# Substitutions in a minibinder against an SCP2 domain-containing protein

The target was an SCP2 domain-containing protein from Gammaproteobacteria.

Target sequence: MDLDELNAYLARLHGLATVEKINVPTEQASGSLKIKFNGDIGTRDNGEIEVEFLDVDSLSLAFSLVGPIKIVIANELVSSYLNENYLETNFNFYQLIDDVGVKWWIYAKNFRAKKLPAFYK

Starting binder sequence: EEEEEFIIELDPNDENGTYTGVEIEIDEEEEIIIIEITYIPPSSGSPSSIELPFPYDPNVEYTLDYERKGNKIRITITKKKKKQ

Predicted structure:
Amino acid sequence: MDLDELNAYLARLHGLATVEKINVPTEQASGSLKIKFNGDIGTRDNGEIEVEFLDVDSLSLAFSLVGPIKIVIANELVSSYLNENYLETNFNFYQLIDDVGVKWWIYAKNFRAKKLPAFYK
Amino acid sequence: EEEEEFIIELDPNDENGTYTGVEIEIDEEEEIIIIEITYIPPSSGSPSSIELPFPYDPNVEYTLDYERKGNKIRITITKKKKKQ
Repeated sequence: MDLDELNAYLARLHGLATVEKINVPTEQASGSLKIKFNGDIGTRDNGEIEVEFLDVDSLSLAFSLVGPIKIVIANELVSSYLNENYLETNFNFYQLIDDVGVKWWIYAKNFRAKKLPAFYK
Repeated sequence: EEEEEFIIELDPNDENGTYTGVEIEIDEEEEIIIIEITYIPPSSGSPSSIELPFPYDPNVEYTLDYERKGNKIRITITKKKKKQ
């Protein structure tokens, strides 16, 4: 799933975006970030999608945020947030944007997204 | 807006030896943020771990930053009062 496809799906998810798990990078292990995006509570369209950022170098994020969220690659802005000595080849500066503005950023190599089955109960 | 910061700094030269992993999870049911730090103590050479629990209030906004400071890793958890 590419970013345009992901954002089209995320635009329908007005519930909480919650951090599920973070692995902080060390000399021995790569970093990662897993976020679950949910639909509105109390609607039939309660679809969920799990997004995992891979090889995360650094980040600044809230543990939860109300959707809808848009994810953009804003590589032109990275030097406003990170020291140039930390910049890596093949990394992207991701920003997560809600209806108020940019709230979170993640500096990582890539992402992958997995739609979760709808839960009927 | 009131902010509190909790800073954890992992130094490769401290007594815990080599840090091999840091995992952060939120357990909403137990209302805690769990930071698990894995390391190899110089005394034993075998992997060990520490869990550092922090209170998680779902009505409070928490933000996380992490960055490298030379060979140290700094983890900052910022607590902001949510509007109710």

All structures and binding outcomes here were computational predictions, and none was measured.

## Y62F and R68E

The first mutant combined Y62F and R68E. Binder Y62 had lain against target F63, sharing a backbone hydrogen bond with it, while R68 had grazed target P25, D57 and Y86. With these substitutions, predicted binding went down, and the starting design remained the running best. The mutant could not be placed reliably on the target, but a glutamate near target D57 may have been repelled.

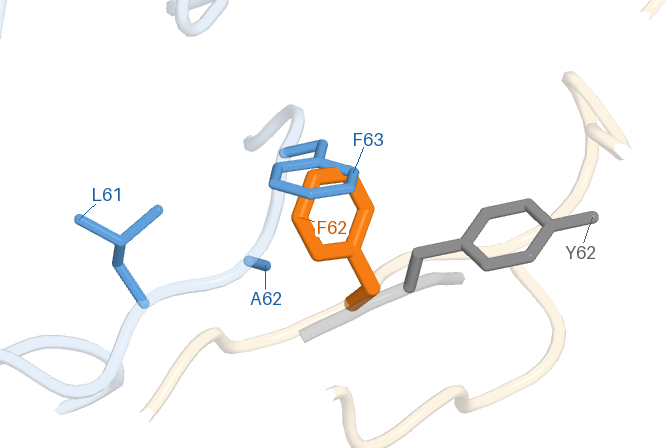
Y62F overlaid on the earlier pose near target L61, A62 and F63, with the old side chain gray, the new one orange and target residues blue. Here and below, any dashes link polar atoms that lie close in one sampled model; the description keeps to bonds found in a majority of the models.

## I24V and I26Q

Binder I24 had formed a backbone hydrogen bond with target I22, and I26 had rested against target F63. Swapping in I24V and I26Q gave a weaker predicted binder with no dependable pose. A smaller side chain and a polar one may both have reduced hydrophobic contact.

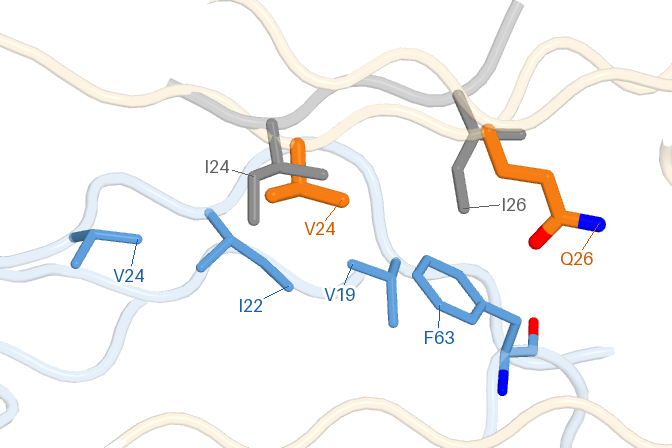
I24V and I26Q with target V19, I22, V24 and F63.

## I26E and K82L

The binder was altered by I26E, again beside target F63, and K82L, at a loop residue without steady target contact. Its predicted grip loosened, and its placement became uncertain. The likelier cause was a charged carboxylate next to the nonpolar ring.

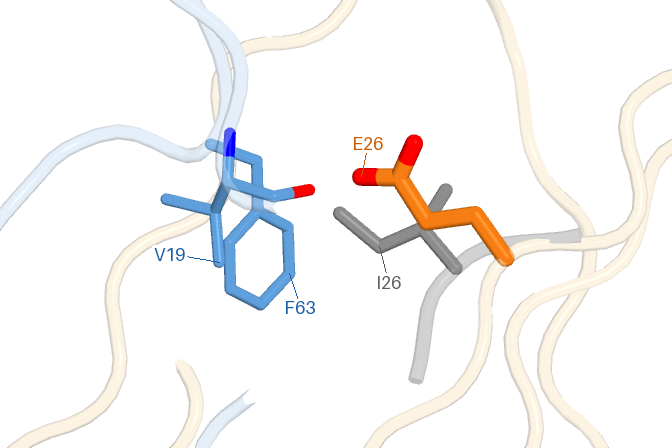
I26E overlaid on the earlier pose near target V19 and F63.

## T18I and Y56F

Binder T18 had brushed target Q28, while loop residue Y56 had no lasting contact. When T18I and Y56F were applied, predicted binding stayed about flat, and neither was kept. Neither new residue engaged the target steadily, suggesting that the added hydrophobicity had nothing to meet.

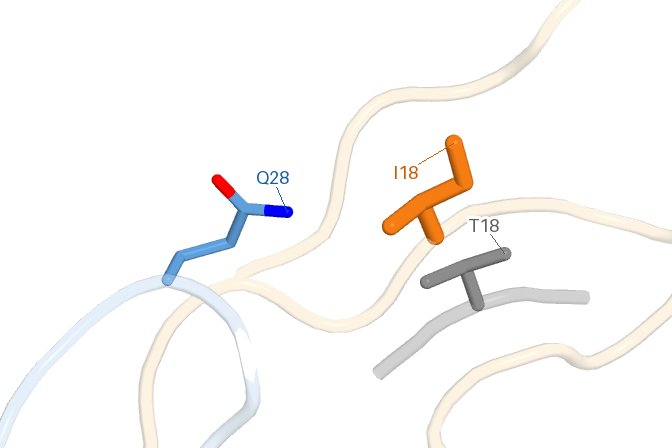
T18I with target Q28.

## L64Y and R68L

Binder L64 had nestled among target I22, L59 and F63, its backbone bonded to target L61, while R68 lay at the interface's edge. Swapping in L64Y and R68L weakened predicted binding and left the pose unresolved. Tyrosine may have crowded the hydrophobic patch, although losing the arginine could also have mattered.

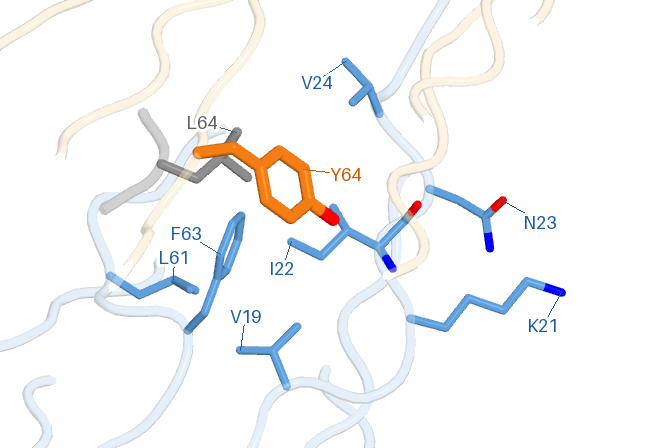
L64Y overlaid on the earlier pose near target I22, V24, L61 and F63.

## E61K and L64R

E61K changed a binder loop residue that had skimmed target A62, and L64R replaced the same interface leucine. The modelled grip loosened. No trustworthy pose emerged, plausibly because a long, charged arginine was poorly suited to the target's nonpolar I22, L59 and F63.

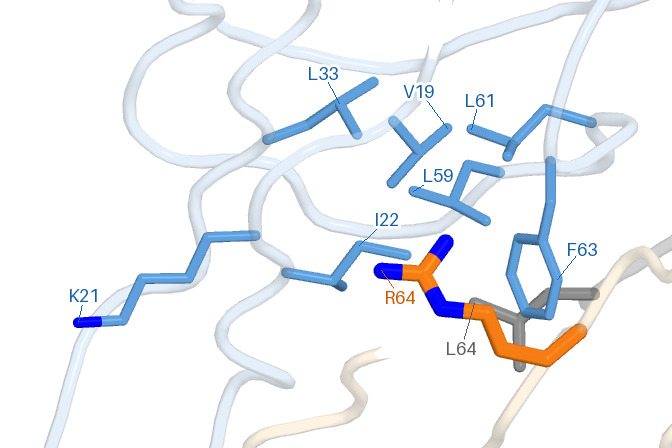
L64R overlaid on the earlier pose near target I22, L59, L61 and F63.

## I24V and E25H

Binder I24 had paired with the backbone of target I22, and its neighbor E25 had lightly touched target E20 and K21. With I24V and E25H, predicted binding fell. The pose was too uncertain to explain why, although this was another loss involving I24V.

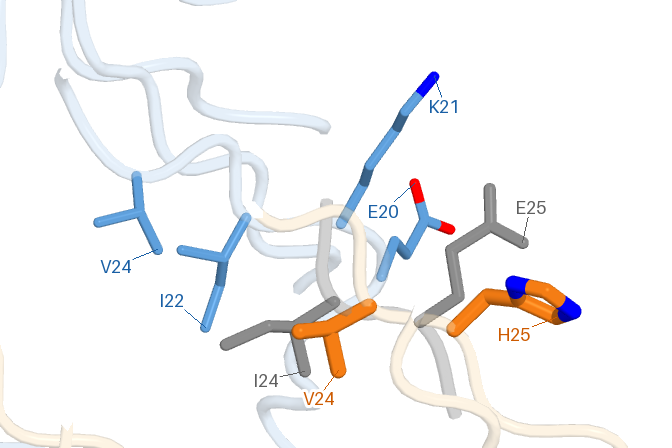
I24V and E25H overlaid on the earlier pose near target E20, K21, I22 and V24.

## E61A and D65F

Binder E61 had made glancing contact with target A62, while D65 had lain against target S60 and hydrogen-bonded to it. Swapping in E61A and D65F produced a weaker predicted binder that could not be positioned reliably. Both substitutions removed a carboxylate, and their effects could not be separated.

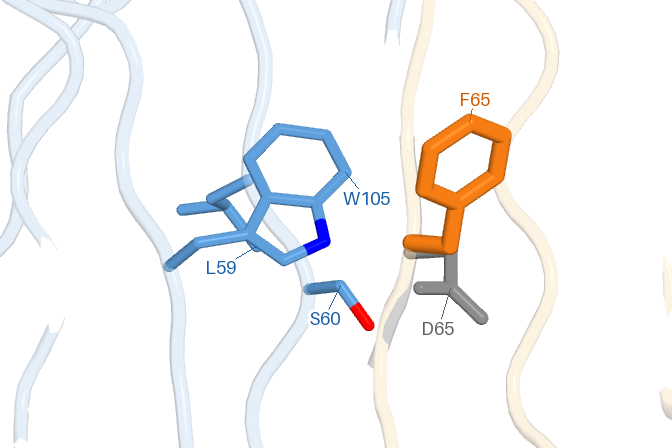
D65F with target L59, S60 and W105.

## Y62R and R68A

The binder was altered by Y62R, beside target F63, and R68A, near target D57 and Y86. Its computed grip slackened, with no settled pose. Losing either the ring at position 62 or the arginine at position 68 might have been responsible.

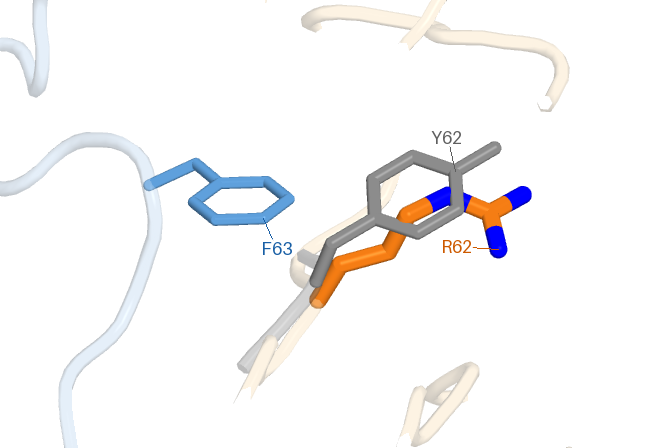
Y62R overlaid on the earlier pose near target F63.

## E23F and T63I

Binder E23 had formed a salt bridge with target K21, and T63 had contacted target L61 and A62. When E23F and T63I were applied, predicted binding declined and the pose became doubtful. Phenylalanine could not supply the charge pairing, a plausible cost, though T63I may have contributed.

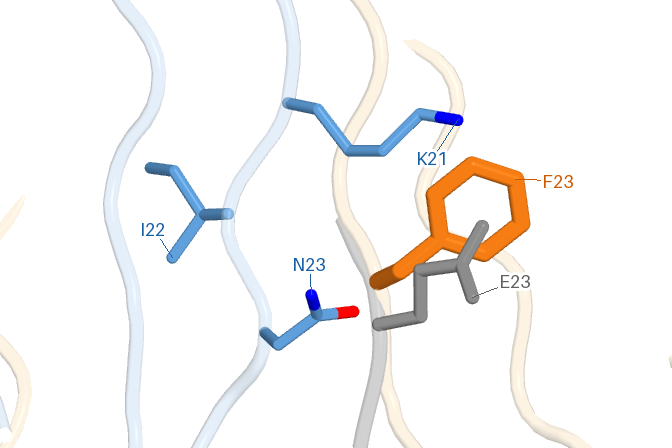
E23F with target K21, I22 and N23.

## E23L and I24V

E23L replaced the salt-bridge partner of target K21, and I24V shortened the binder residue paired with target I22. The mutant was a weaker predicted binder without a credible pose. Both positions had featured in earlier losses, so either could have been the cause.

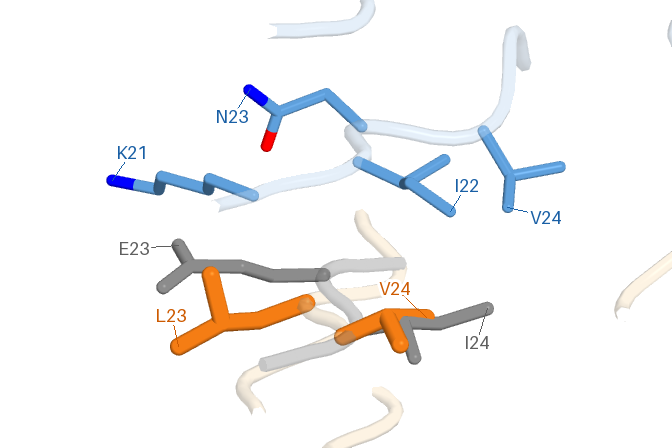
E23L and I24V overlaid on the earlier pose near target K21, I22, N23 and V24.

## I24M and E61P

The binder was altered by I24M, opposite target I22, and E61P, near target A62. Its predicted hold loosened, and its position was indeterminate. Methionine lacks the β-branching that favors strands, and proline may have distorted the loop leading into the strand at position 62.

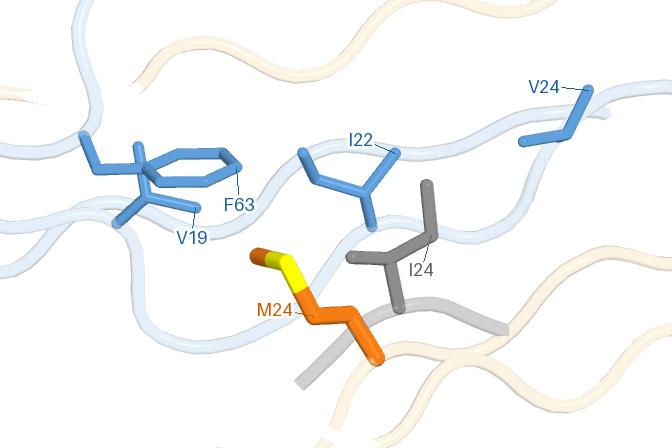
I24M overlaid on the earlier pose near target V19, I22, V24 and F63.

## E23Q and I26V

Binder E23 had paired with target K21, and I26 had touched target F63. With the conservative substitutions E23Q and I26V, predicted binding dropped. No reliable pose was found, suggesting that the negative charge, the full isoleucine side chain, or both were important.

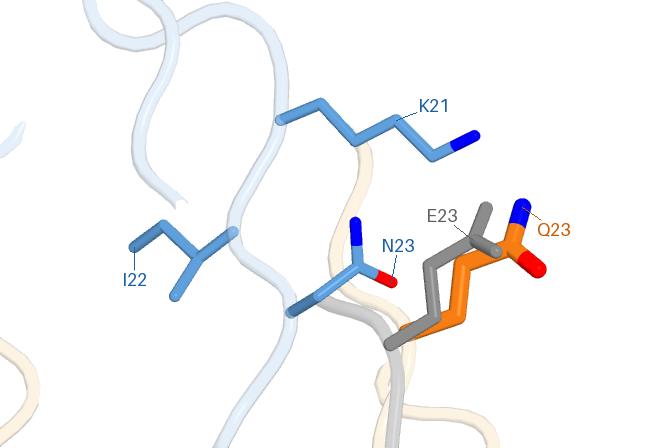
E23Q overlaid on the earlier pose near target K21, I22 and N23.

## Y62H and L64V

Binder Y62 and L64 had both contacted target F63, with L64 also reaching target I22 and L59. Swapping in Y62H and L64V gave a far stronger predicted binder, which became the running best.

H62 retained its side-chain contact and backbone bond with target F63. V64 still met target I22 and F63 and bonded to the backbone of target L61, while binder D65 lost its hydrogen bond to target S60. These contacts did not explain so large a gain. Compact, strand-favoring valine may have seated better than leucine, tyrosine or arginine, but its effect was not separated from the histidine's.

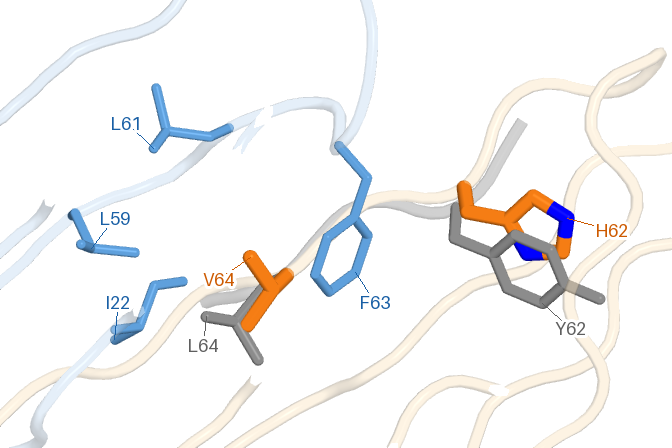
Y62H and L64V with target I22, L59, L61 and F63.

## T63S and R68Q

In the new running best, binder T63 touched target L61, A62 and W104, and R68 formed a salt bridge with target D57. The binder was altered by T63S and R68Q, and its predicted grip loosened sharply. With no dependable pose, the loss of threonine's methyl group and of arginine's charge were both plausible causes.

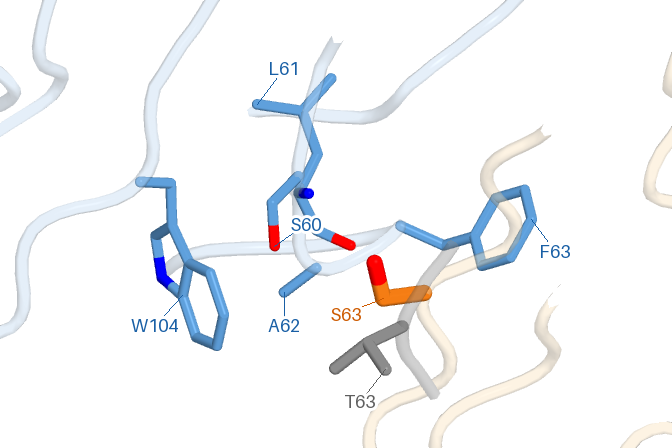
T63S overlaid on the earlier pose near target L61, A62 and W104.

## Y19L and D65F

Binder Y19 had only grazed target T26, and D65 still lay against target S60. When Y19L and D65F were applied, predicted binding went up, and the mutant became the running best.

L19 settled against target T26, and F65 contacted target S60 and W105, although binder I73 lost contact with target V24. Added nonpolar contact probably helped. D65F had earlier appeared in a weaker mutant, but with E61A and while the aspartate still had a hydrogen bond to lose, so its value may have depended on context.

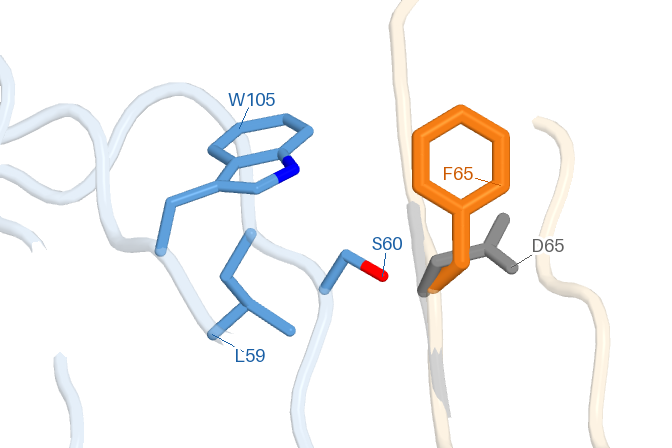
D65F with target L59, S60 and W105.

## Y66T and E67Q

Binder Y66 had spread across target I22, V24, P25, S58 and L59, while E67 had brushed target S58. Swapping in Y66T and E67Q yielded a stronger predicted binder, and both were carried into the running best.

T66 kept contact with target V24 and L59 and the backbone pairing with L59, and added a side-chain hydrogen bond to that residue's backbone. Q67 still only skimmed target S58. Binder P12 and T18 gained contact with target E27 and Q28, respectively, while V64 lost contact with target L59. The new hydrogen bond may have helped, as may removing a negative charge near target D57.

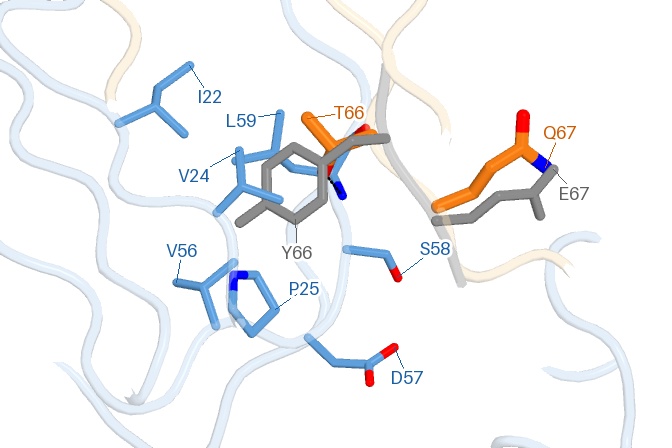
Y66T and E67Q with target V24, P25, D57, S58 and L59.

## S46E and K69E

The binder was altered by S46E, at a loop residue with no steady target contact, and K69E, at one lightly touching target Y86. Its modelled grip was essentially unchanged, and the running best stood. The glutamates behaved like the residues they replaced, probably being too peripheral to matter, and a new contact between binder E25 and target K21 brought no evident benefit.

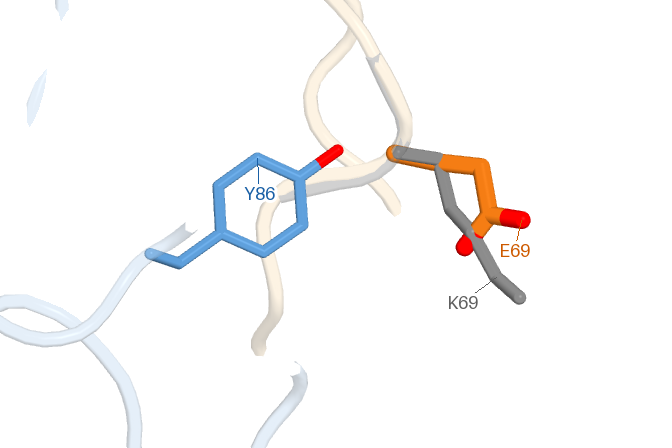
K69E with target Y86.

## N13V and R68D

Binder loop residue N13 had grazed target E27. R68 now formed a salt bridge with target D57, lay against target Y86 and hydrogen-bonded to its backbone. With N13V and R68D, predicted binding fell steeply, and both were discarded.

V13 made no steady contact, and D68 touched only target P25. Binder T20 lost its hydrogen bond to target T26, and binder E61 and T63 parted from target W104. Losing the arginine was the likelier cause: every mutant lacking it had fared worse, although each carried another substitution.

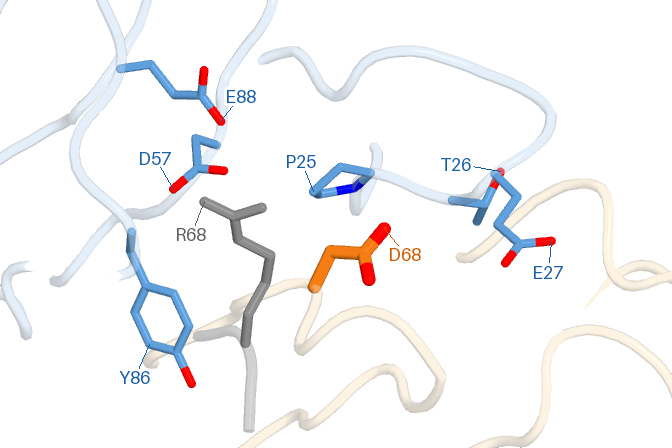
R68D with target P25, D57 and Y86.

## What the target wants from a binder

The best design carried Y19L, Y62H, L64V, D65F, Y66T and E67Q. It was predicted to bind far better than the starting design, with a confidently modelled interface.

Final binder sequence: EEEEEFIIELDPNDENGTLTGVEIEIDEEEEIIIIEITYIPPSSGSPSSIELPFPYDPNVEHTVFTQRKGNKIRITITKKKKKQ

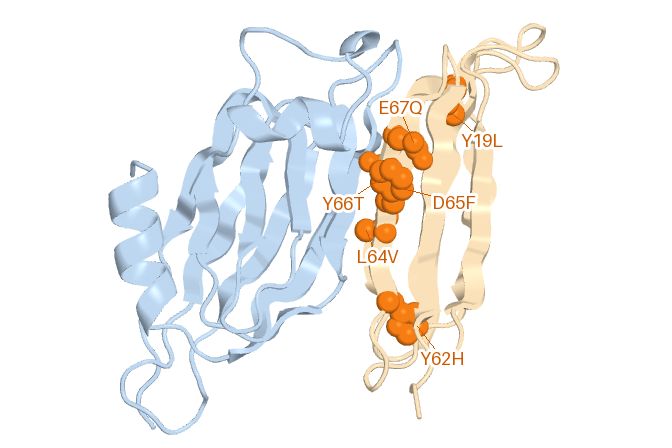
The final complex, with the target pale blue, the binder pale orange and side chains differing from the start as orange spheres.

The predictions favored pairing binder strands with the target's backbone on two fronts. Binder V22 and I24 bonded to target V24 and I22, respectively, while binder H62, V64 and T66 bonded to target F63, L61 and L59. Target F63 was the hydrophobic center, surrounded by binder I24, I26, I33, H62, V64 and I77.

The favored binder kept isoleucine at 24 and 26 and threonine at 63, and combined histidine at 62 with a compact valine at 64. It offered nonpolar side chains at 19 and 65, toward target T26 and W105, and a small hydrogen-bond donor at 66. It also matched the target's charges, with binder E23 facing target K21 and binder R68 facing target D57.

The predictions argued against removing either charge, placing polar or charged residues at binder position 26, or putting bulky ones at 64. Because substitutions were always made in pairs, these preferences remained inferences rather than isolated effects.